Designing a nanobody against spermine synthase

The target is spermine synthase from Verrucomicrobiota: MKPRILIAESTTPDGAPMSLYEHDGAYSISFRGQELMHSKASASELLLGKMGIETIIKAPQPKVMIGGLGLGFTLRTVLAGLGPEAQVDVVELVPKVVEWNREYLKDLNGALLDDPRVNVIEADVVARIREGEAQSYDAMILDVDNGPTGMVKESNNSLYSHKGLRAVRKHLKPSGRAAFWSAGDDPHFKARMEKVGFRVGHIRAKVHERSKRAAYVIYVADK

The starting nanobody, numbered sequentially along its chain, is: EVQLVESGGGVVQPGGSLRLSCAASGFIDEIDILYWYRQAAGIERELIARIGFVDNTSYVDSVKGRFTISRDNSENTMYLQMNSLRAEDTGLYYCAKLEIDIGLTISDIWGQGTLVTVSS

Backbone model:
Amino acid sequence: MKPRILIAESTTPDGAPMSLYEHDGAYSISFRGQELMHSKASASELLLGKMGIETIIKAPQPKVMIGGLGLGFTLRTVLAGLGPEAQVDVVELVPKVVEWNREYLKDLNGALLDDPRVNVIEADVVARIREGEAQSYDAMILDVDNGPTGMVKESNNSLYSHKGLRAVRKHLKPSGRAAFWSAGDDPHFKARMEKVGFRVGHIRAKVHERSKRAAYVIYVADK
Amino acid sequence: EVQLVESGGGVVQPGGSLRLSCAASGFIDEIDILYWYRQAAGIERELIARIGFVDNTSYVDSVKGRFTISRDNSENTMYLQMNSLRAEDTGLYYCAKLEIDIGLTISDIWGQGTLVTVSS
Repeated sequence: MKPRILIAESTTPDGAPMSLYEHDGAYSISFRGQELMHSKASASELLLGKMGIETIIKAPQPKVMIGGLGLGFTLRTVLAGLGPEAQVDVVELVPKVVEWNREYLKDLNGALLDDPRVNVIEADVVARIREGEAQSYDAMILDVDNGPTGMVKESNNSLYSHKGLRAVRKHLKPSGRAAFWSAGDDPHFKARMEKVGFRVGHIRAKVHERSKRAAYVIYVADK
Repeated sequence: EVQLVESGGGVVQPGGSLRLSCAASGFIDEIDILYWYRQAAGIERELIARIGFVDNTSYVDSVKGRFTISRDNSENTMYLQMNSLRAEDTGLYYCAKLEIDIGLTISDIWGQGTLVTVSS
């Protein structure tokens, strides 16, 4: 049995440890000693990207924000789905995650960040959305802070709060879409999006390709 | 793979109505993206209507208010209701389904088309 290899480690802006591992051709990111994401559990991130761009695949010059880079699967799907004139802003809080994608994760998803459609922004996505211009994006695809179930009890400034969702809606162009990753069903989050003025749908995603149980939820919120 | 077959085309007078159907040989998932295109003689195909997840729809301006796209996933069928037809609506109407495979390739699956002729 091959050992798991520590490839790199770093800290988040708040000082928490974060590590990148490789094991038998697969990659994982651990946060605070727990696995946050794994390259063999990519189905939900791929689906998130697909659903996020669904309405703009035929658009000539779509503008997309991706909040949270991770292992790059959402970005990979977005780039595969959009034409050469698309603009894709990737907002990632942790600079080392960007570095890891450029240096160590090319074998996984290729040189995604070298794509001329991609603009990498090392920033807090919540702050950027709150302070950004109205009606800037056709789609906003958001996979940050472990989704709404991980952050529901936190601050008024969270992306998933009523205030955060109003900011997302304002930041979208007319007929724009926001797509959110969630670790599970969150009826309060769905209701909150509807109260803000979104038309909301959801689809359950598998933990693994072979799993019959849904473990993740993709929320789609249309302006 | 999945095949699409259009039906419901024909000859109609200006101001009339037609309903086009697009039947899929396979499953249409609620997450699938479905399109109607039309093509007049000598002109490139024009996307005229789209329906996607949560029945998100959009239309080209020339058909807004006159055409309605819909689908019935239990029947694996998409529809285009065409009202207040005009001579410029004459053309070959195609349905299409968009495939995004995990290998990062995007391809459209097309039907063969159904002819709509609007003439007095």

All structures and outcomes here are computed predictions of binding, and none comes from an assay.

Round 1 makes two substitutions in the binder's CDR3, I102L and T105G. Ile102 rests on target Leu46, while Thr105 has no lasting contact. The variant ranks higher and becomes the template, the design on which new substitutions are made. Leu102 reaches target Leu46, Arg76 and Thr77, Gly105 grazes target Ala80, and binder Ile100 settles against target Ala80 and Gly81. The loop seems to sit better on these helices, though either substitution could be responsible.

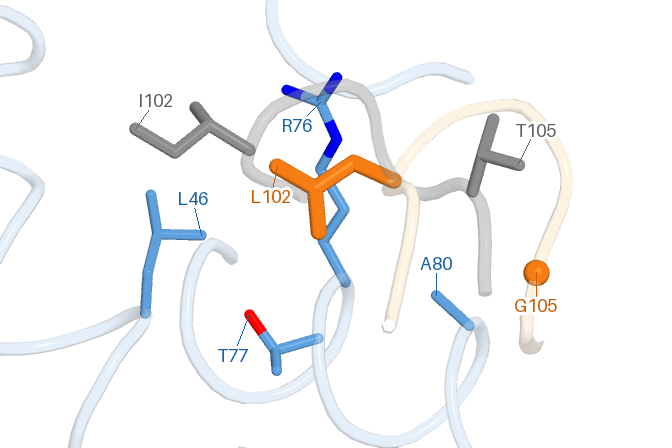
I102L and T105G near target Leu46, Arg76, Thr77 and Ala80, with the old binder laid onto the new pose, old side chains gray, new ones orange and target residues blue. Throughout, dashed lines are the polar contacts of just the one model drawn; the text goes by what most predictions agree on, which may be fewer bonds.

Round 2 combines Y35V, F53W and I100Y. In CDR1, Tyr35 lies against target Lys58, and in CDR3, Ile100 meets target Ala80 and Gly81. Phe53 of CDR2 nestles among target Met51, Gly201, His202, Ile203 and Val220, with a backbone hydrogen bond to target Glu54. This design ranks far lower and yields no reliable pose. Tryptophan may be too large for the phenylalanine's site, but its effect cannot be separated from the others.

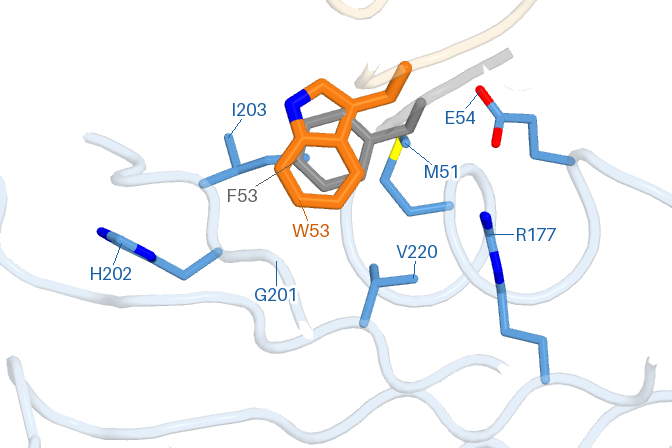
F53W among target Met51, Glu54, His202, Ile203 and Val220.

Round 3 tries F53L, V54K and D101E. Phe53 occupies the site just described, Val54 touches target Gly201, and Asp101 in CDR3 only brushes target Ala80. The result ranks far below the template, and the binder cannot be placed with confidence. Leucine may fill the site less well than a flat ring, and lysine may be unwelcome near target Arg199.

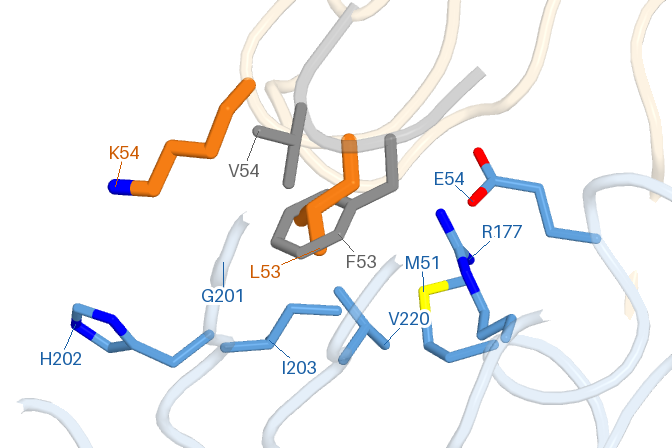
F53L and V54K with target Met51, Glu54, Gly201 and Ile203.

Round 4 introduces I33Y, Y35L and G105E. Ile33 in CDR1 contacts target Lys50 and Glu54, Tyr35 meets target Lys58, and Gly105 skims target Ala80. The design ranks much lower. Crowding at binder position 33 or loss of the ring at 35 could contribute, but there is no dependable pose to show it.

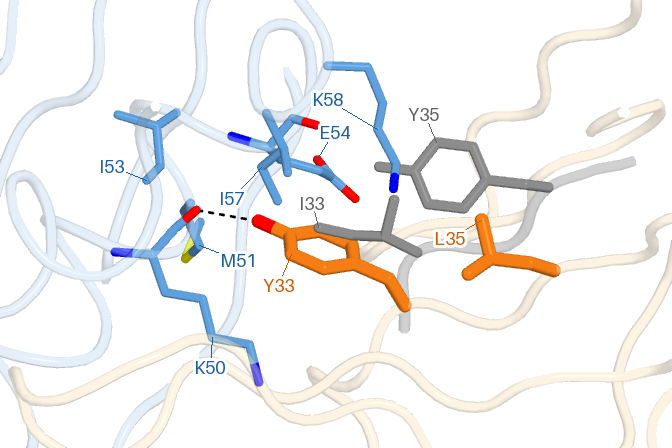
I33Y and Y35L beside target Lys50, Glu54, Ile57 and Lys58.

Round 5 makes I100T and L102S, replacing the CDR3 side chains that cover target Ala80 and Gly81 and target Leu46, Arg76 and Thr77, respectively. The pair ranks lower. Thr100 makes only glancing contact with target Lys50, Ser102 finds no stable partner, and binder Leu98 and Ile106 both leave target Ile57. Small polar side chains probably bury too little of this surface to hold the loop down.

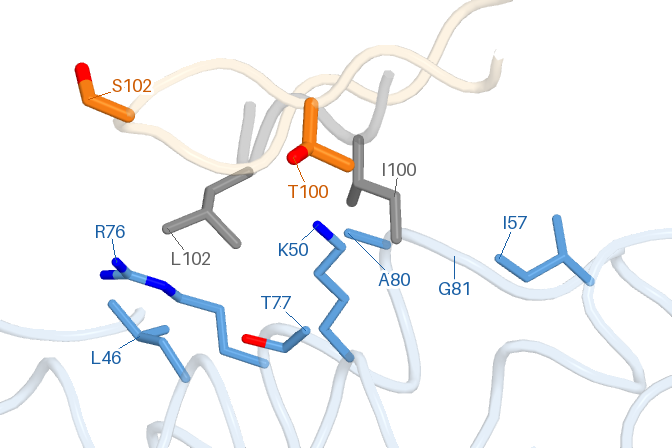
I100T and L102S facing target Leu46, Lys50, Ile57, Thr77 and Ala80.

Round 6 brings together I31F, Y35D and L98M. Ile31 in CDR1 touches target Leu47, Met51 and Ile203, Tyr35 leans on target Lys58, and Leu98 in CDR3 meets target Ile57. The variant ranks lower than the template. Phe31 gives up target Met51 but gains a backbone hydrogen bond to target Lys50, and Met98 spans target Ile57 and Lys58. Asp35 forms no steady contact despite its complementary charge, and the binder's own Leu47 also loses target Lys58. Packing along that lysine may therefore matter more here than an opposite charge.

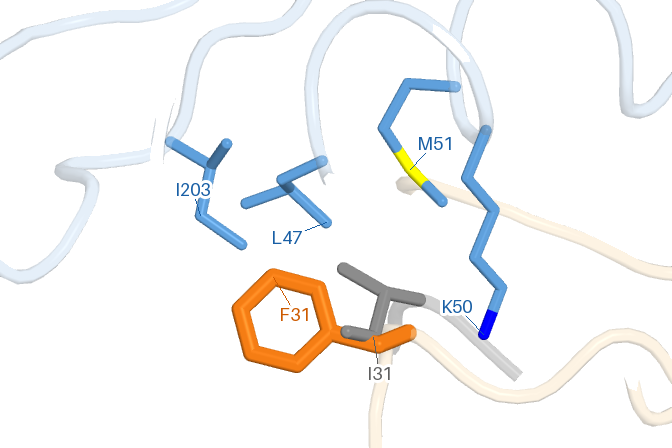
I31F with target Leu47, Lys50, Met51 and Ile203.

Round 7 changes CDR2 with V54M and N56R. Val54 contacts target Gly201, and Asn56 hydrogen-bonds to target Asp222. Ranking higher, this design becomes the template. Met54 lies along target Arg199, Val200, Gly201 and Val220 and makes a backbone hydrogen bond to that arginine. Arg56 forms a salt bridge with target Asp222, touches target Thr55 and hydrogen-bonds to the backbone of target Ser175. Together these gains apparently outweigh any repulsion from nearby target Arg177.

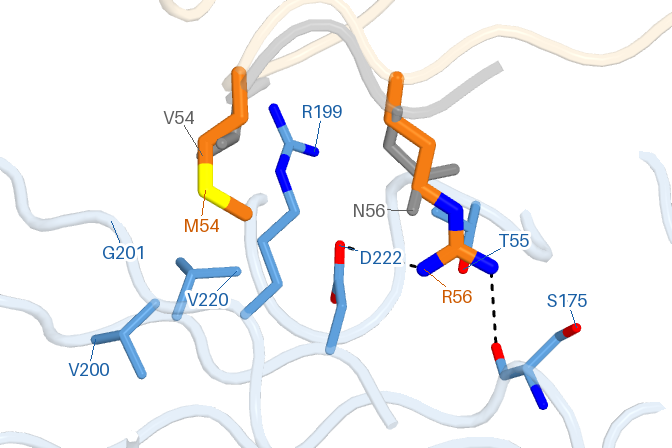
V54M and N56R with target Thr55, Ser175, Arg199, Gly201 and Asp222.

Round 8 tests F53R and R56M. Phe53 sits between target Met51 and the strand carrying Ile203, while Arg56 pairs with target Asp222. The variant ranks far lower, with no trustworthy pose. A plausible reading is that it puts a charge into a largely nonpolar site while removing one that had a partner.

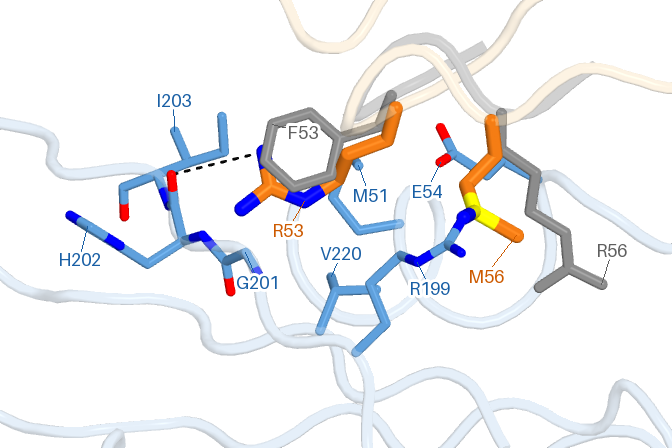
F53R and R56M near target Met51, Glu54, Arg199 and Ile203.

Round 9 pairs D32R with R56K. Asp32 in CDR1 scarcely reaches target Lys50, whereas Arg56 engages target Thr55, Ser175 and Asp222. This combination ranks much lower, and the pose shifts. Arg32 forms a salt bridge with target Glu54 but lies near the like charge of target Lys50. Lys56 hydrogen-bonds to target Ser175, loses Asp222 and approaches Arg199. Binder Phe53 also loses its hold on target Glu54, His202 and Ile203, suggesting that the new charges pull CDR2 out of place.

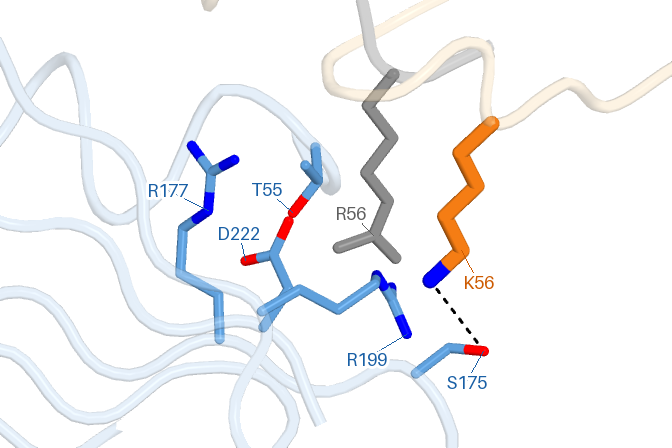
R56K among target Thr55, Ser175, Arg177, Arg199 and Asp222.

Round 10 alters CDR3 with I100F, L102I and I106V. Ile100 touches target Ala80 and Gly81, Leu102 covers target Leu46, Arg76 and Thr77, and Ile106 meets target Ile57 and Gly81. The design ranks higher, and all three substitutions pass into the template. Ile102 and Val106 keep their predecessors' partners, while Phe100 adds target Lys50, Ile57 and Thr77. The ring's wider reach across the helices is the likeliest cause, although it is not tested alone.

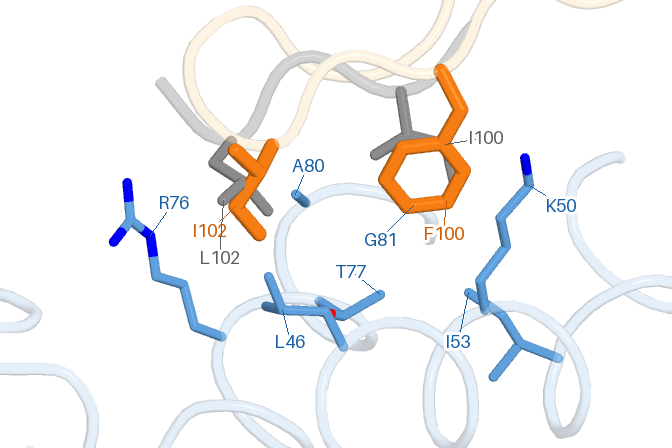
I100F and L102I against target Leu46, Lys50, Arg76, Thr77 and Ala80.

Round 11 makes Y35D, M54Y and R56Y. Tyr35 contacts target Lys58, Met54 engages target Arg199 and Gly201, and Arg56 bridges to target Asp222. The result ranks far lower, and no convincing pose emerges. Tyrosine cannot replace the salt bridge, and two added rings may crowd CDR2, but losing binder Tyr35 could matter as well.

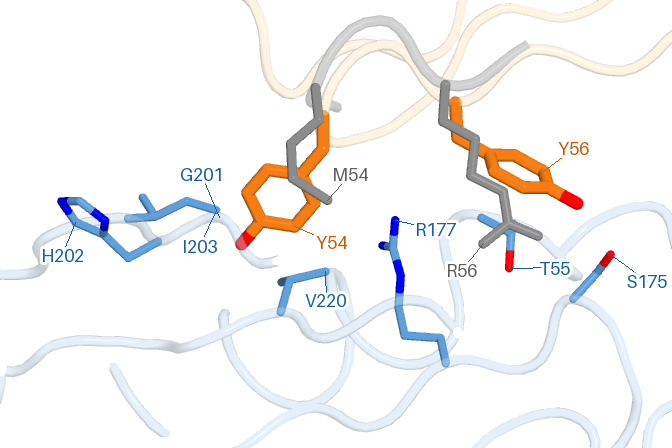
M54Y and R56Y, with the variant laid onto the earlier design's pose, near target Thr55, Ser175, Arg177 and Gly201.

Round 12 applies Y35T and F53R, exchanging the rings that lie on target Lys58 and between target Met51 and Ile203. Against the template, it ranks far lower. Thr35 has no persistent contact. Arg53 keeps target Met51 and forms a salt bridge with target Glu54, but leaves target Gly201, His202, Ile203 and Val220. Binder Ile31 loses target Met51 and Ile203 too. The new ion pair seems a poor trade for so much packing.

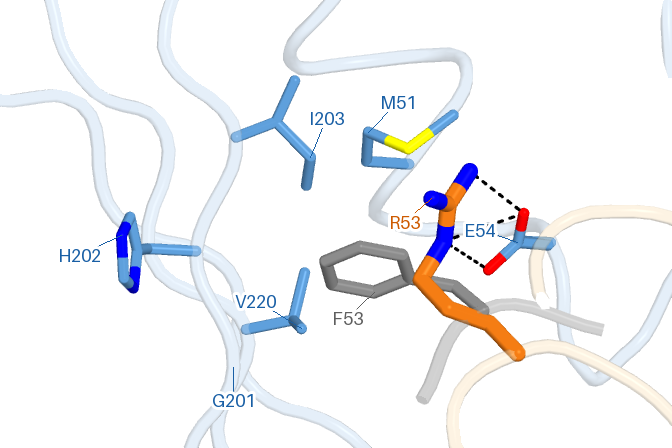
F53R with target Met51, Glu54, Gly201, His202, Ile203 and Val220.

Round 13 places G52R and R56W in CDR2. Gly52 lightly touches target Glu54, and Arg56 holds target Thr55, Ser175 and Asp222. The variant ranks much lower. Arg52 forms salt bridges with target Glu54 and Asp222 but comes close to target Arg177 and Arg199, while Trp56 lies on the strand around target Val200. Binder Arg50 loses its bonds to target Glu54, so the new arginine may displace an existing partner while adding repulsion.

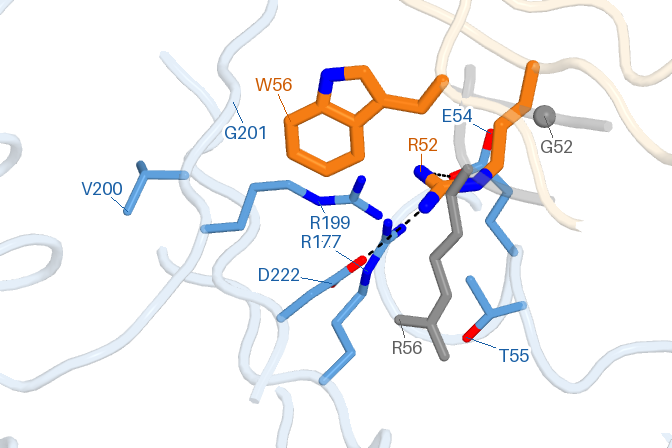
G52R and R56W near target Glu54, Arg177, Arg199, Val200 and Asp222.

Round 14 tries R50H and G105W. Arg50 in CDR2 touches target Thr55 and holds target Glu54 through a salt bridge and a hydrogen bond to its backbone. Gly105 grazes target Ala80. The design ranks lower. His50 retains only target Thr55, and Trp105 makes hardly any contact despite its size. Binder Tyr37 loses its hydrogen bond to target Lys58, and binder Phe100 leaves target Ile57. Histidine, shorter and mostly neutral, probably cannot serve the glutamate as arginine does, though the tryptophan may also disturb CDR3.

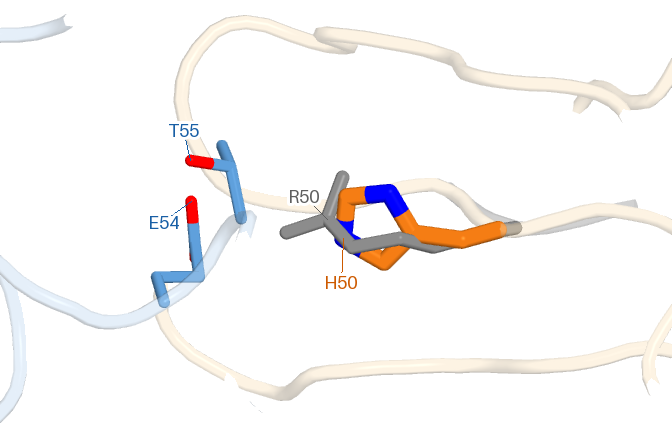
R50H beside target Glu54 and Thr55.

The best design is thus the template from round 10, which ranks far higher than the start and has a confidently predicted interface. It carries V54M, N56R, I100F, T105G and I106V, with position 102 back at isoleucine.

Its sequence is: EVQLVESGGGVVQPGGSLRLSCAASGFIDEIDILYWYRQAAGIERELIARIGFMDRTSYVDSVKGRFTISRDNSENTMYLQMNSLRAEDTGLYYCAKLEFDIGLGVSDIWGQGTLVTVSS

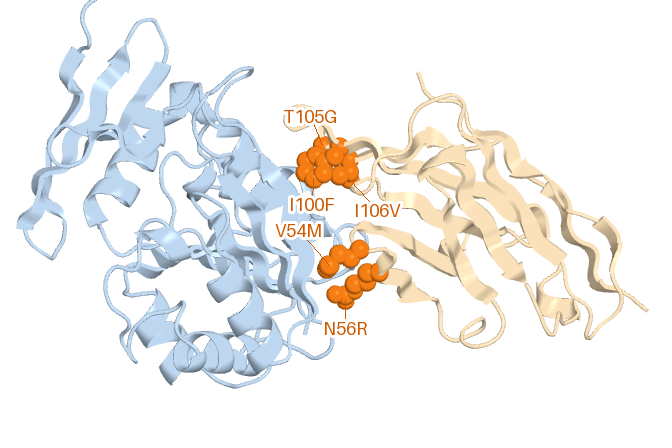
The whole final complex, with the target pale blue, the binder pale orange and the side chains that differ from the start as orange spheres.

Because every round changes several residues, the preferences of single positions remain inferences. The predictions favor a binder that covers two largely nonpolar patches. At the first, around target Met51, Gly201 and Ile203, they favor binder Phe53 flanked by Ile31 and Met54. At the second, on the helices bearing target Leu46, Ile57, Thr77 and Ala80, they favor phenylalanine at binder position 100, aliphatic side chains at 98, 102 and 106, and glycine at 105.

Around these patches, the predictions favor long, positive side chains for the acidic residues, with binder Arg50 on target Glu54 and binder Arg56 on target Asp222. Target Lys58 is served by packing from binder Tyr35 and framework Leu47, a hydrogen bond from framework Tyr37 and a salt bridge from binder Asp108. The predictions disfavor designs that replace binder Tyr35, Arg50, Phe53 or Arg56, put small polar residues at 100 and 102, or add positive charge at 32, 52 or 54, near the target's own lysines and arginines.